# Nanobody design against the Bacillota ATP synthase epsilon chain

This site on the Bacillota ATP synthase epsilon chain mixes nonpolar and charged side chains across a set of β-strands and their adjoining loops. Covering the nonpolar surface also displaces water from nearby carboxylates and backbone groups, so a binder has to balance the gain from burial against the cost of desolvation.

Target sequence: MPEKPQTKRIWLEVVTPSKLELRKEVEYVVVPTIDGIIGILPGHIRLMTPLATGVLRYKIDNQDYYMAVSEGYLEVTPHKVIVLAEAADLPEEIDVQQALAEKRKAEAEMYKPFSQNMEIALSRAISKLEVARKTGQKIE

Starting nanobody (VHH): EVQLVESGGGVVQPGGSLRLSCVASRITFSDEFMAWYRQTPGNQRDWLATISGSGAALYADSVKGRFTVSRDNAKNTVYLQMNSLRPEDTALYYCRDLTDEYWGQGTLVTVSS

Predicted structure:
Amino acid sequence: MPEKPQTKRIWLEVVTPSKLELRKEVEYVVVPTIDGIIGILPGHIRLMTPLATGVLRYKIDNQDYYMAVSEGYLEVTPHKVIVLAEAADLPEEIDVQQALAEKRKAEAEMYKPFSQNMEIALSRAISKLEVARKTGQKIE
Amino acid sequence: EVQLVESGGGVVQPGGSLRLSCVASRITFSDEFMAWYRQTPGNQRDWLATISGSGAALYADSVKGRFTVSRDNAKNTVYLQMNSLRPEDTALYYCRDLTDEYWGQGTLVTVSS
């Protein structure tokens, strides 16, 4: 039987103001953008677009990985995916109780719809909770 | 060993401009994420701007529209063009290599009337 071809890979780099959060070769990346969630495979054409708050997913050796990202920019070349995010949280960096408190605070203030910051804060909290849920943390 | 050397600081009047430079040594500069920060006495360093190897940039809201980060990869140099300076911009300005977490020694900017 023929051997399966090797899976092509693309570099994923996630950078925040404070540090380089992630630099890994991955099989693909799924990224939240202002135009929707997009999937990026090796060899993707050049693209630069605003990042939306949400969950970033990537795959290495047939296993999915997750992190929460906040607003910023996505830059794609055929060899590299660069995520410039105002904030990014790996699963081990997420405090579930704090994320729940942030969610409740943002929900309480949605009756006063003056602030884009409250909708972003809610999206960030939800994204952190979804990453925690996807990686096996207990959420009450 | 990576060394980052900032320069271009000085004293300017409000509304003035300065251009800061940061020269890096002993790195593959074209792959590095570079950033500018500033610090006032007794406070933590505040992030200002980040630039990717290809020139994509992200700015803090406090400086957006007034500050511009750029780079010259052939000279291993990143720049911060600061316009419309205000007294609250008075600080020690640092260049940082986010990829390997190296810092420069800082260059002082004083904005006073």

All structures and outcomes here come from computational prediction and scoring of the interface, not from measurement. Numbering is sequential along each chain and follows no antibody scheme. Each variant is compared with its parent, the best design at that point.

At the start, the binder's CDR1 residue Phe33 lies across the target's strands, while Ser52 and Ser54 in CDR2 hydrogen-bond to target Glu75. Framework Tyr37 and CDR3 Arg96 hydrogen-bond to the backbone of target Pro17 and Ser18, respectively, and framework Trp47 rests against that proline.

## L58W/L98P

Leu58 in CDR2 leans on target Tyr73, and Leu98 in CDR3 grazes the target from Val15 to Leu20. The variant scores below the parent and is dropped. It cannot be placed reliably on the target. Tryptophan may be too bulky, or proline may distort CDR3, but their effects are not separated.

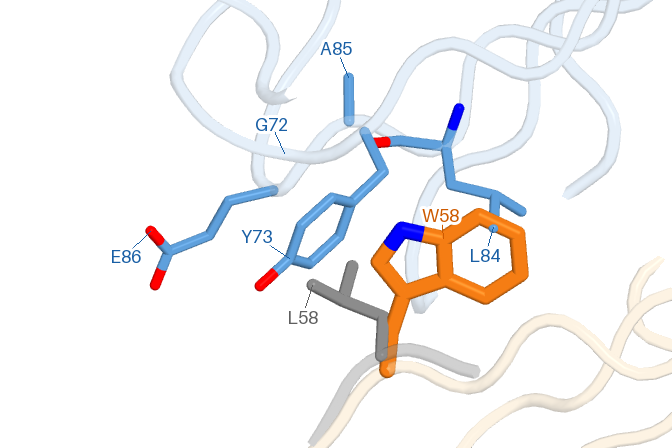
L58W is laid onto the parent's pose near target Tyr73 and Leu84, with the old side chain gray, the new one orange and target residues blue. In every panel, a dashed line is a polar contact in that particular model; a bond that most other predictions lack is treated as absent in the text.

## A56L

Ala56 in CDR2 touches target Met48. With leucine, computed binding goes up, and the variant becomes the parent. Leu56 keeps that contact and reaches target Tyr73 and Leu84, probably burying nonpolar surface that a methyl group leaves open.

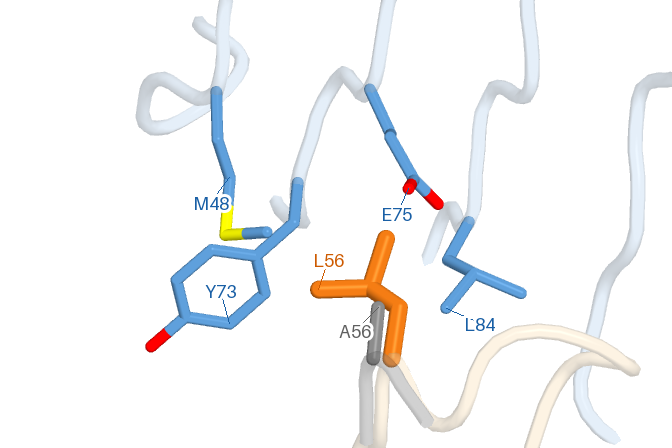
A56L is shown with target Met48, Tyr73 and Leu84.

## F33V

The binder's Phe33 covers target Glu13, Val15, Ile82 and Leu84. Valine scores about level with the parent, so phenylalanine stays. Val33 loses Glu13 but keeps the nonpolar partners, and binder Leu98 gains contact with target Val15. The phenyl ring seems to offer little that this rearrangement cannot replace.

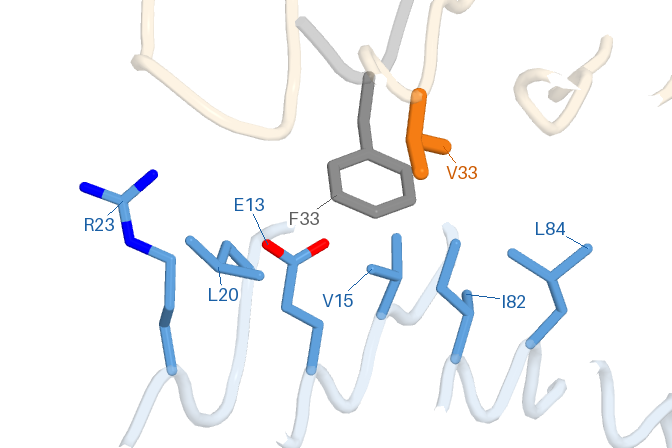
F33V is shown with target Glu13, Val15, Ile82 and Leu84.

## G53P/S54R

In CDR2, Gly53 has no consistent target partner, while Ser54 hydrogen-bonds to target Glu75. The pair comes out far behind in the prediction and is discarded. No dependable binding geometry emerges, so contacts cannot explain the loss. Stiffening the turn beside a large new side chain may disturb the loop.

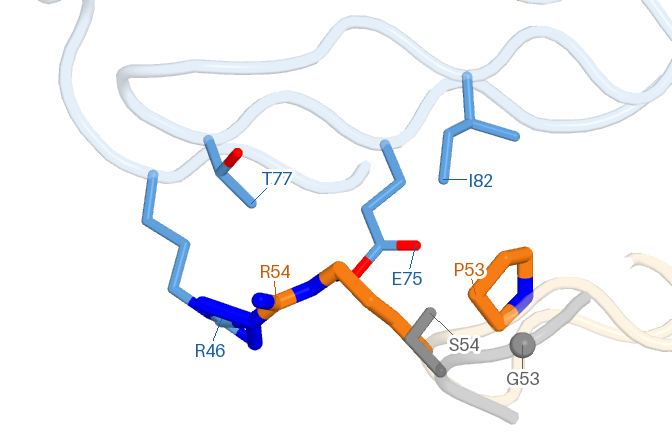
G53P/S54R is shown near target Arg46, Glu75 and Ile82.

## F33Y/L58I

Binder Phe33 still spans target Glu13, Val15, Ile82 and Leu84, and binder Leu58 now meets target Tyr73, Leu84 and Glu86. This variant is superior by the score, and both mutations carry forward. Tyr33 retains the ring's contacts, adds target Leu20 and hydrogen-bonds to Glu13, while Ile58 touches only Leu84. Giving the carboxylate a hydroxyl partner is a plausible gain, although neither mutation can take the credit alone.

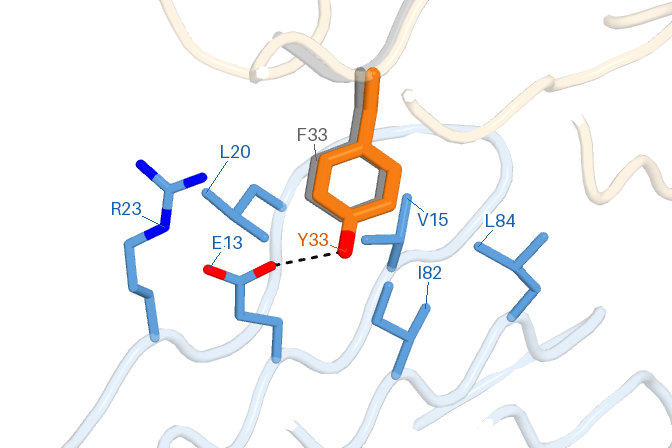
F33Y is shown with target Glu13, Val15, Leu20, Ile82 and Leu84.

## G53P/S54R on the Tyr33 parent

Binder Gly53 still lacks a steady contact, and Ser54 still bonds to target Glu75. Computed binding goes down, and the parent stands. This time Arg54 is modelled in a salt bridge with Glu75, but also close to target Arg46. Repulsion may offset the attraction, and Pro53, which finds no lasting partner, may limit the loop's ability to adjust.

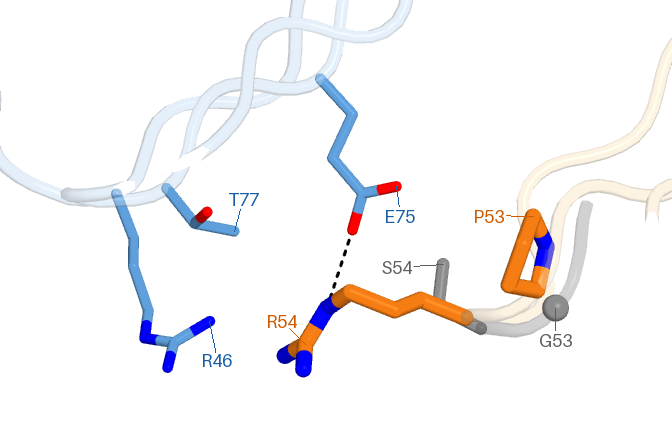
G53P/S54R is shown with target Arg46, Glu75 and Thr77.

## Y33V

Binder Tyr33 links target Glu13 with the nonpolar patch around Val15. Valine is inferior by the score, so tyrosine is kept. Val33 reaches only Val15. New contacts from binder Ser52 to target Glu75 and from binder Leu98 to target Lys19 apparently cannot repay the lost coverage and hydrogen bond.

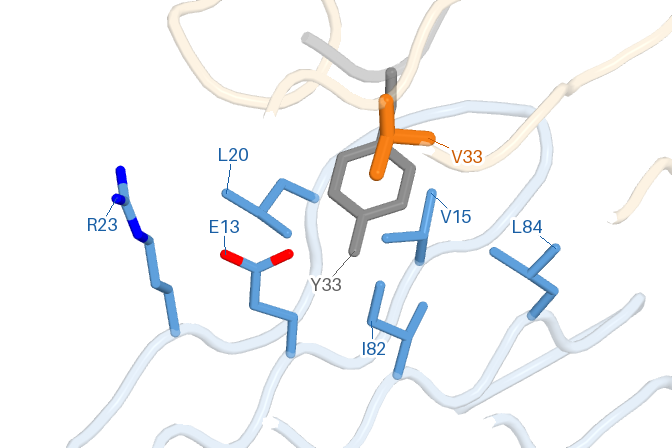
Y33V is shown with target Glu13, Val15, Ile82 and Leu84.

## L56S

Binder Leu56 sits against target Met48, Tyr73 and Leu84. Serine comes out ahead in the prediction and joins the parent. It gives up Met48 and Leu84, stays against Tyr73 and hydrogen-bonds to target Glu75. At this boundary between nonpolar and acidic surface, satisfying the carboxylate can apparently make up for reduced burial.

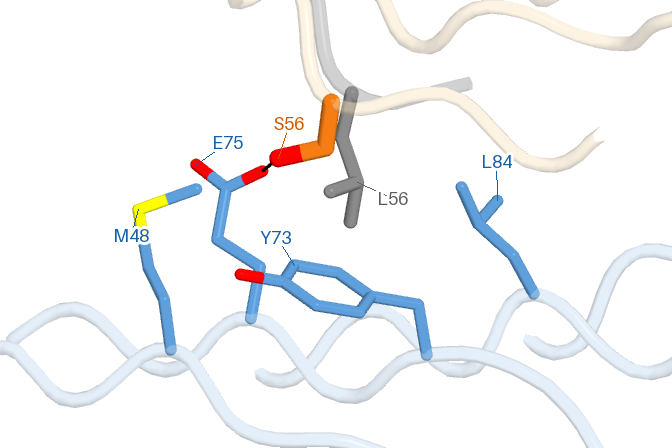
L56S is shown with target Met48, Tyr73, Glu75 and Leu84.

## S54R

Binder Ser54, a hydrogen-bond partner of target Glu75, now changes alone. Computed binding is essentially unchanged, and serine stays. Arg54 forms a salt bridge with Glu75, and binder Ser52 gains a hydrogen bond to the same residue. The nearby positive charge of target Arg46 may cancel the benefit.

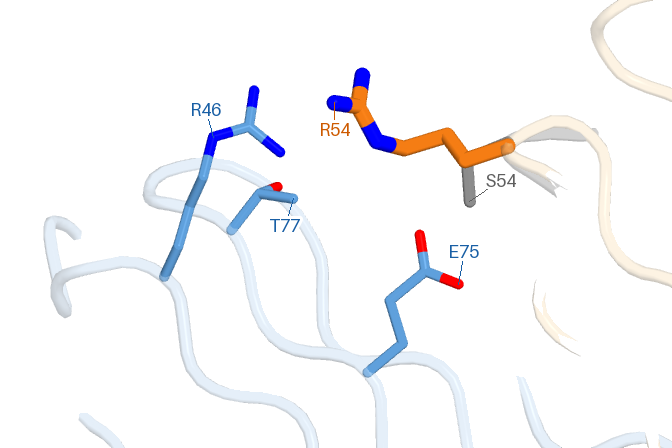
S54R is shown with target Arg46, Glu75 and Thr77.

## T50S

Thr50 in CDR2 makes only glancing contact with target Val15 and Pro17. The variant scores above the parent and replaces it. Ser50 merely brushes Pro17, but binder Ser52 gains a hydrogen bond to target Glu75, and binder Leu98 settles against target Val15. The benefit is probably indirect, with the loss of a methyl group letting other residues seat more closely.

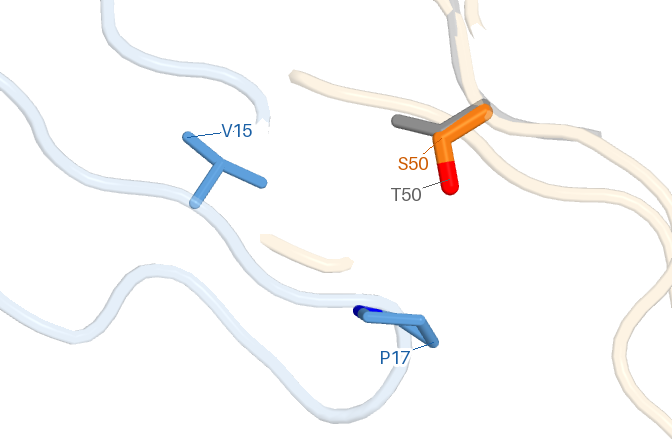
T50S is shown with target Val15 and Pro17.

## T99S

Thr99 in CDR3 lies just within reach of target Leu20 and Arg23. Computed binding goes down sharply, and threonine is retained. Ser99 holds no steady contact, and the nanobody shifts on the target. Binder Trp47, Ser52 and Ser56 lose their contacts with target Glu86, Glu75 and Tyr73, respectively. Threonine's branched side chain may support a CDR3 shape that positions the wider interface.

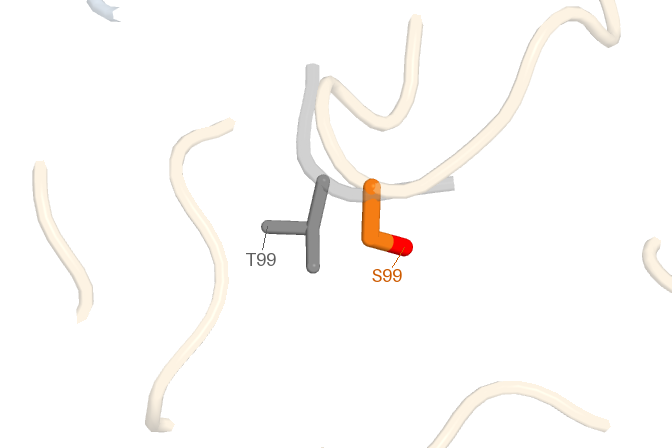
T99S is shown with the parent laid onto the new pose and no target residue near enough to draw.

## S56L

Binder Ser56 touches target Tyr73 and bonds to Glu75. Restoring leucine, now alongside Ser50, scores about the same, and the parent is unchanged. Leu56 recovers target Met48 and Leu84, while Glu75 loses its bonds from binder positions 52 and 56. Burial and hydrogen bonding seem to trade evenly here, so serine's earlier advantage may depend on the surrounding sequence.

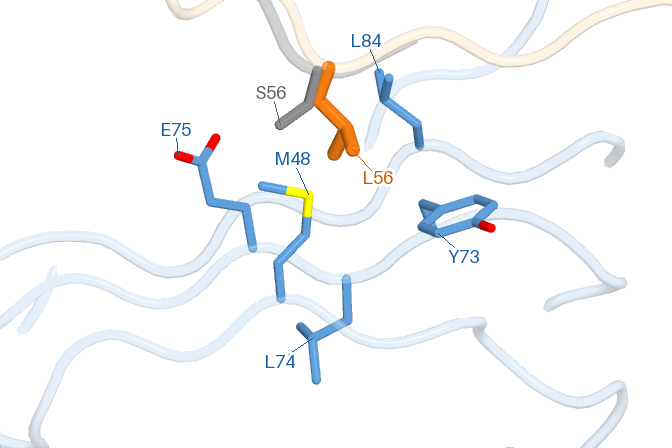
S56L is shown with target Met48, Tyr73, Glu75 and Leu84.

## S56M

Methionine replaces the same binder serine beside target Tyr73 and Glu75. The prediction is roughly a tie, and Ser56 remains. Met56 spreads over target Met48, Tyr73, Leu74, Glu75, Ile82 and Leu84, but the same hydrogen bonds disappear. The broader contact probably just compensates for them.

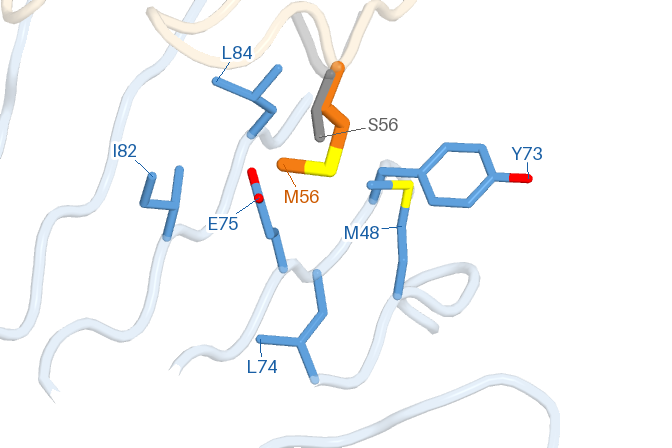
S56M is shown with target Met48, Tyr73, Glu75, Ile82 and Leu84.

## G53P

Binder Gly53 has no regular contact with the target. Proline alone leaves computed binding about where it was and is not adopted. Pro53 also finds no partner, though binder Ser52 now touches target Leu84. Since G53P and S54R are each tolerated, their joint penalty may arise from the combination or from the earlier parents that carried it.

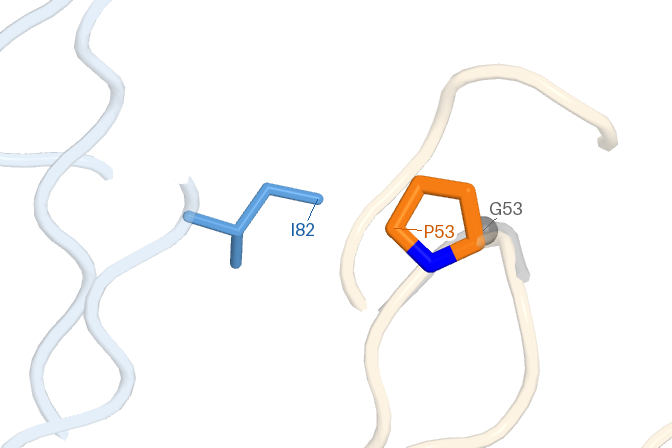
G53P is shown with target Ile82.

## Y33V on the Ser50/Ser56 parent

Binder Tyr33 hydrogen-bonds to target Glu13 and covers Val15, Leu20, Ile82 and Leu84. Valine scores far below the parent and is set aside. The model no longer settles on a trustworthy complex. Valine matches phenylalanine but trails tyrosine, which suggests that the hydroxyl matters, although the parents in those comparisons differ.

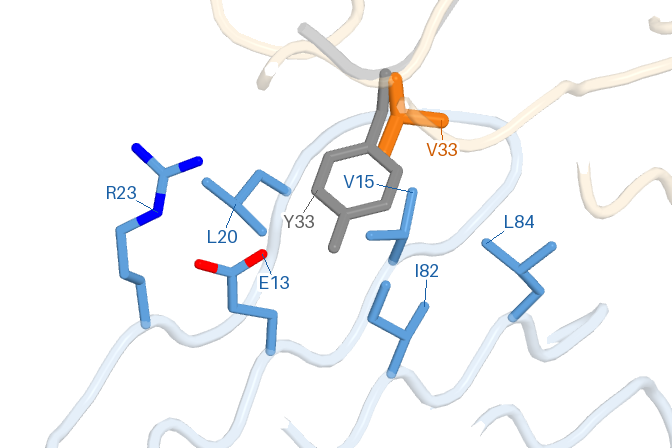
Y33V is laid onto the parent's pose near target Glu13, Val15, Leu20 and Ile82.

## L98F

Binder Leu98 now lies along target Val15, Ser18 and Lys19, and its backbone hydrogen-bonds to that of target Leu20. Phenylalanine is far inferior by the score, so leucine stays. The variant's placement is uncertain. A rigid, wider ring may not fit where the two backbones approach so closely.

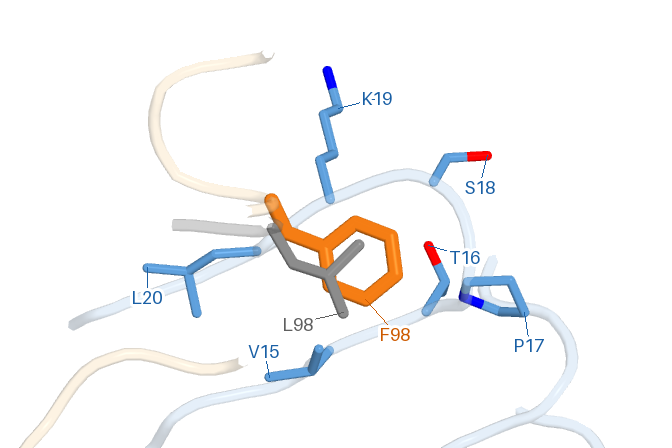
L98F is laid onto the parent's pose beside the target segment from Val15 to Leu20.

## I58R

Binder Ile58 rests against target Gly72, Tyr73 and Leu84. Arginine comes out far behind in the prediction and is not kept. There is no reliable complex to inspect. A likely cost is forcing a long, charged side chain onto a largely nonpolar patch, even with target Glu86 nearby.

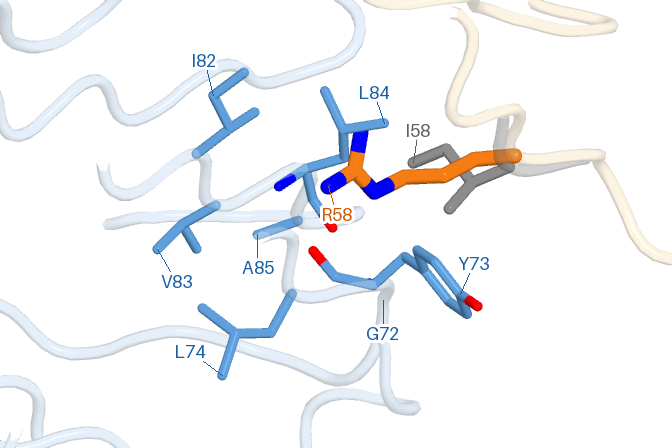
I58R is laid onto the parent's pose near target Gly72, Tyr73 and Leu84.

## The resulting design: F33Y/T50S/A56S/L58I

The best design overall is the parent established by T50S. It scores far above the starting nanobody, and its interface is predicted with confidence.

Final sequence: EVQLVESGGGVVQPGGSLRLSCVASRITFSDEYMAWYRQTPGNQRDWLASISGSGSAIYADSVKGRFTVSRDNAKNTVYLQMNSLRPEDTALYYCRDLTDEYWGQGTLVTVSS

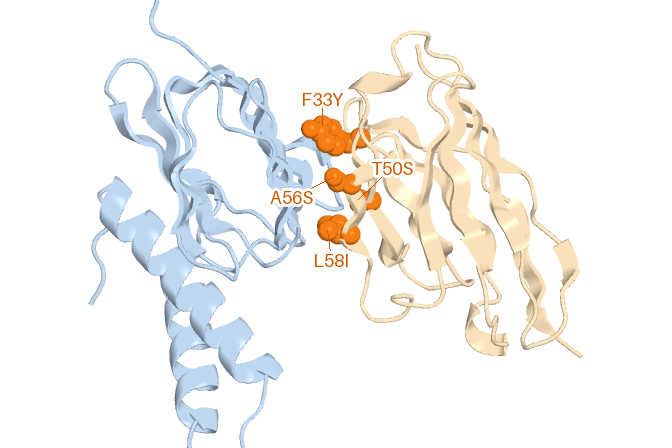
The final complex shows the target in pale blue and the binder in pale orange, with side chains that differ from the start as orange spheres.

## What this target wants from a binder

The predictions favor nonpolar coverage of the target's strands, with neutral hydrogen-bond donors facing the bordering glutamates. Binder Tyr33 supplies both, covering the patch around target Val15, Ile82 and Leu84 while bonding to Glu13. Small hydroxyl side chains at binder positions 52, 54 and 56 suit target Glu75. Position 56 is permissive, since leucine and methionine match serine in the final background.

Aliphatic residues are favored at binder positions 58 and 98, with isoleucine against target Tyr73 and Leu84 and leucine along the Val15 to Leu20 segment. Binder Tyr37, Trp47 and Arg96 also hold that segment, though no variant tests them. Also untested is binder Asp61, which sits near the like charge of target Glu86. Marginal contacts deserve care: the predictions prefer serine at binder position 50 but strongly prefer threonine at 99.

The mutations to avoid in the final design are Y33V, I58R, L98F and T99S, and the pairs L58W/L98P and G53P/S54R are disfavored on earlier parents. Arginine at binder position 54 brings no predicted gain despite its salt bridge, so a small neutral donor appears sufficient there.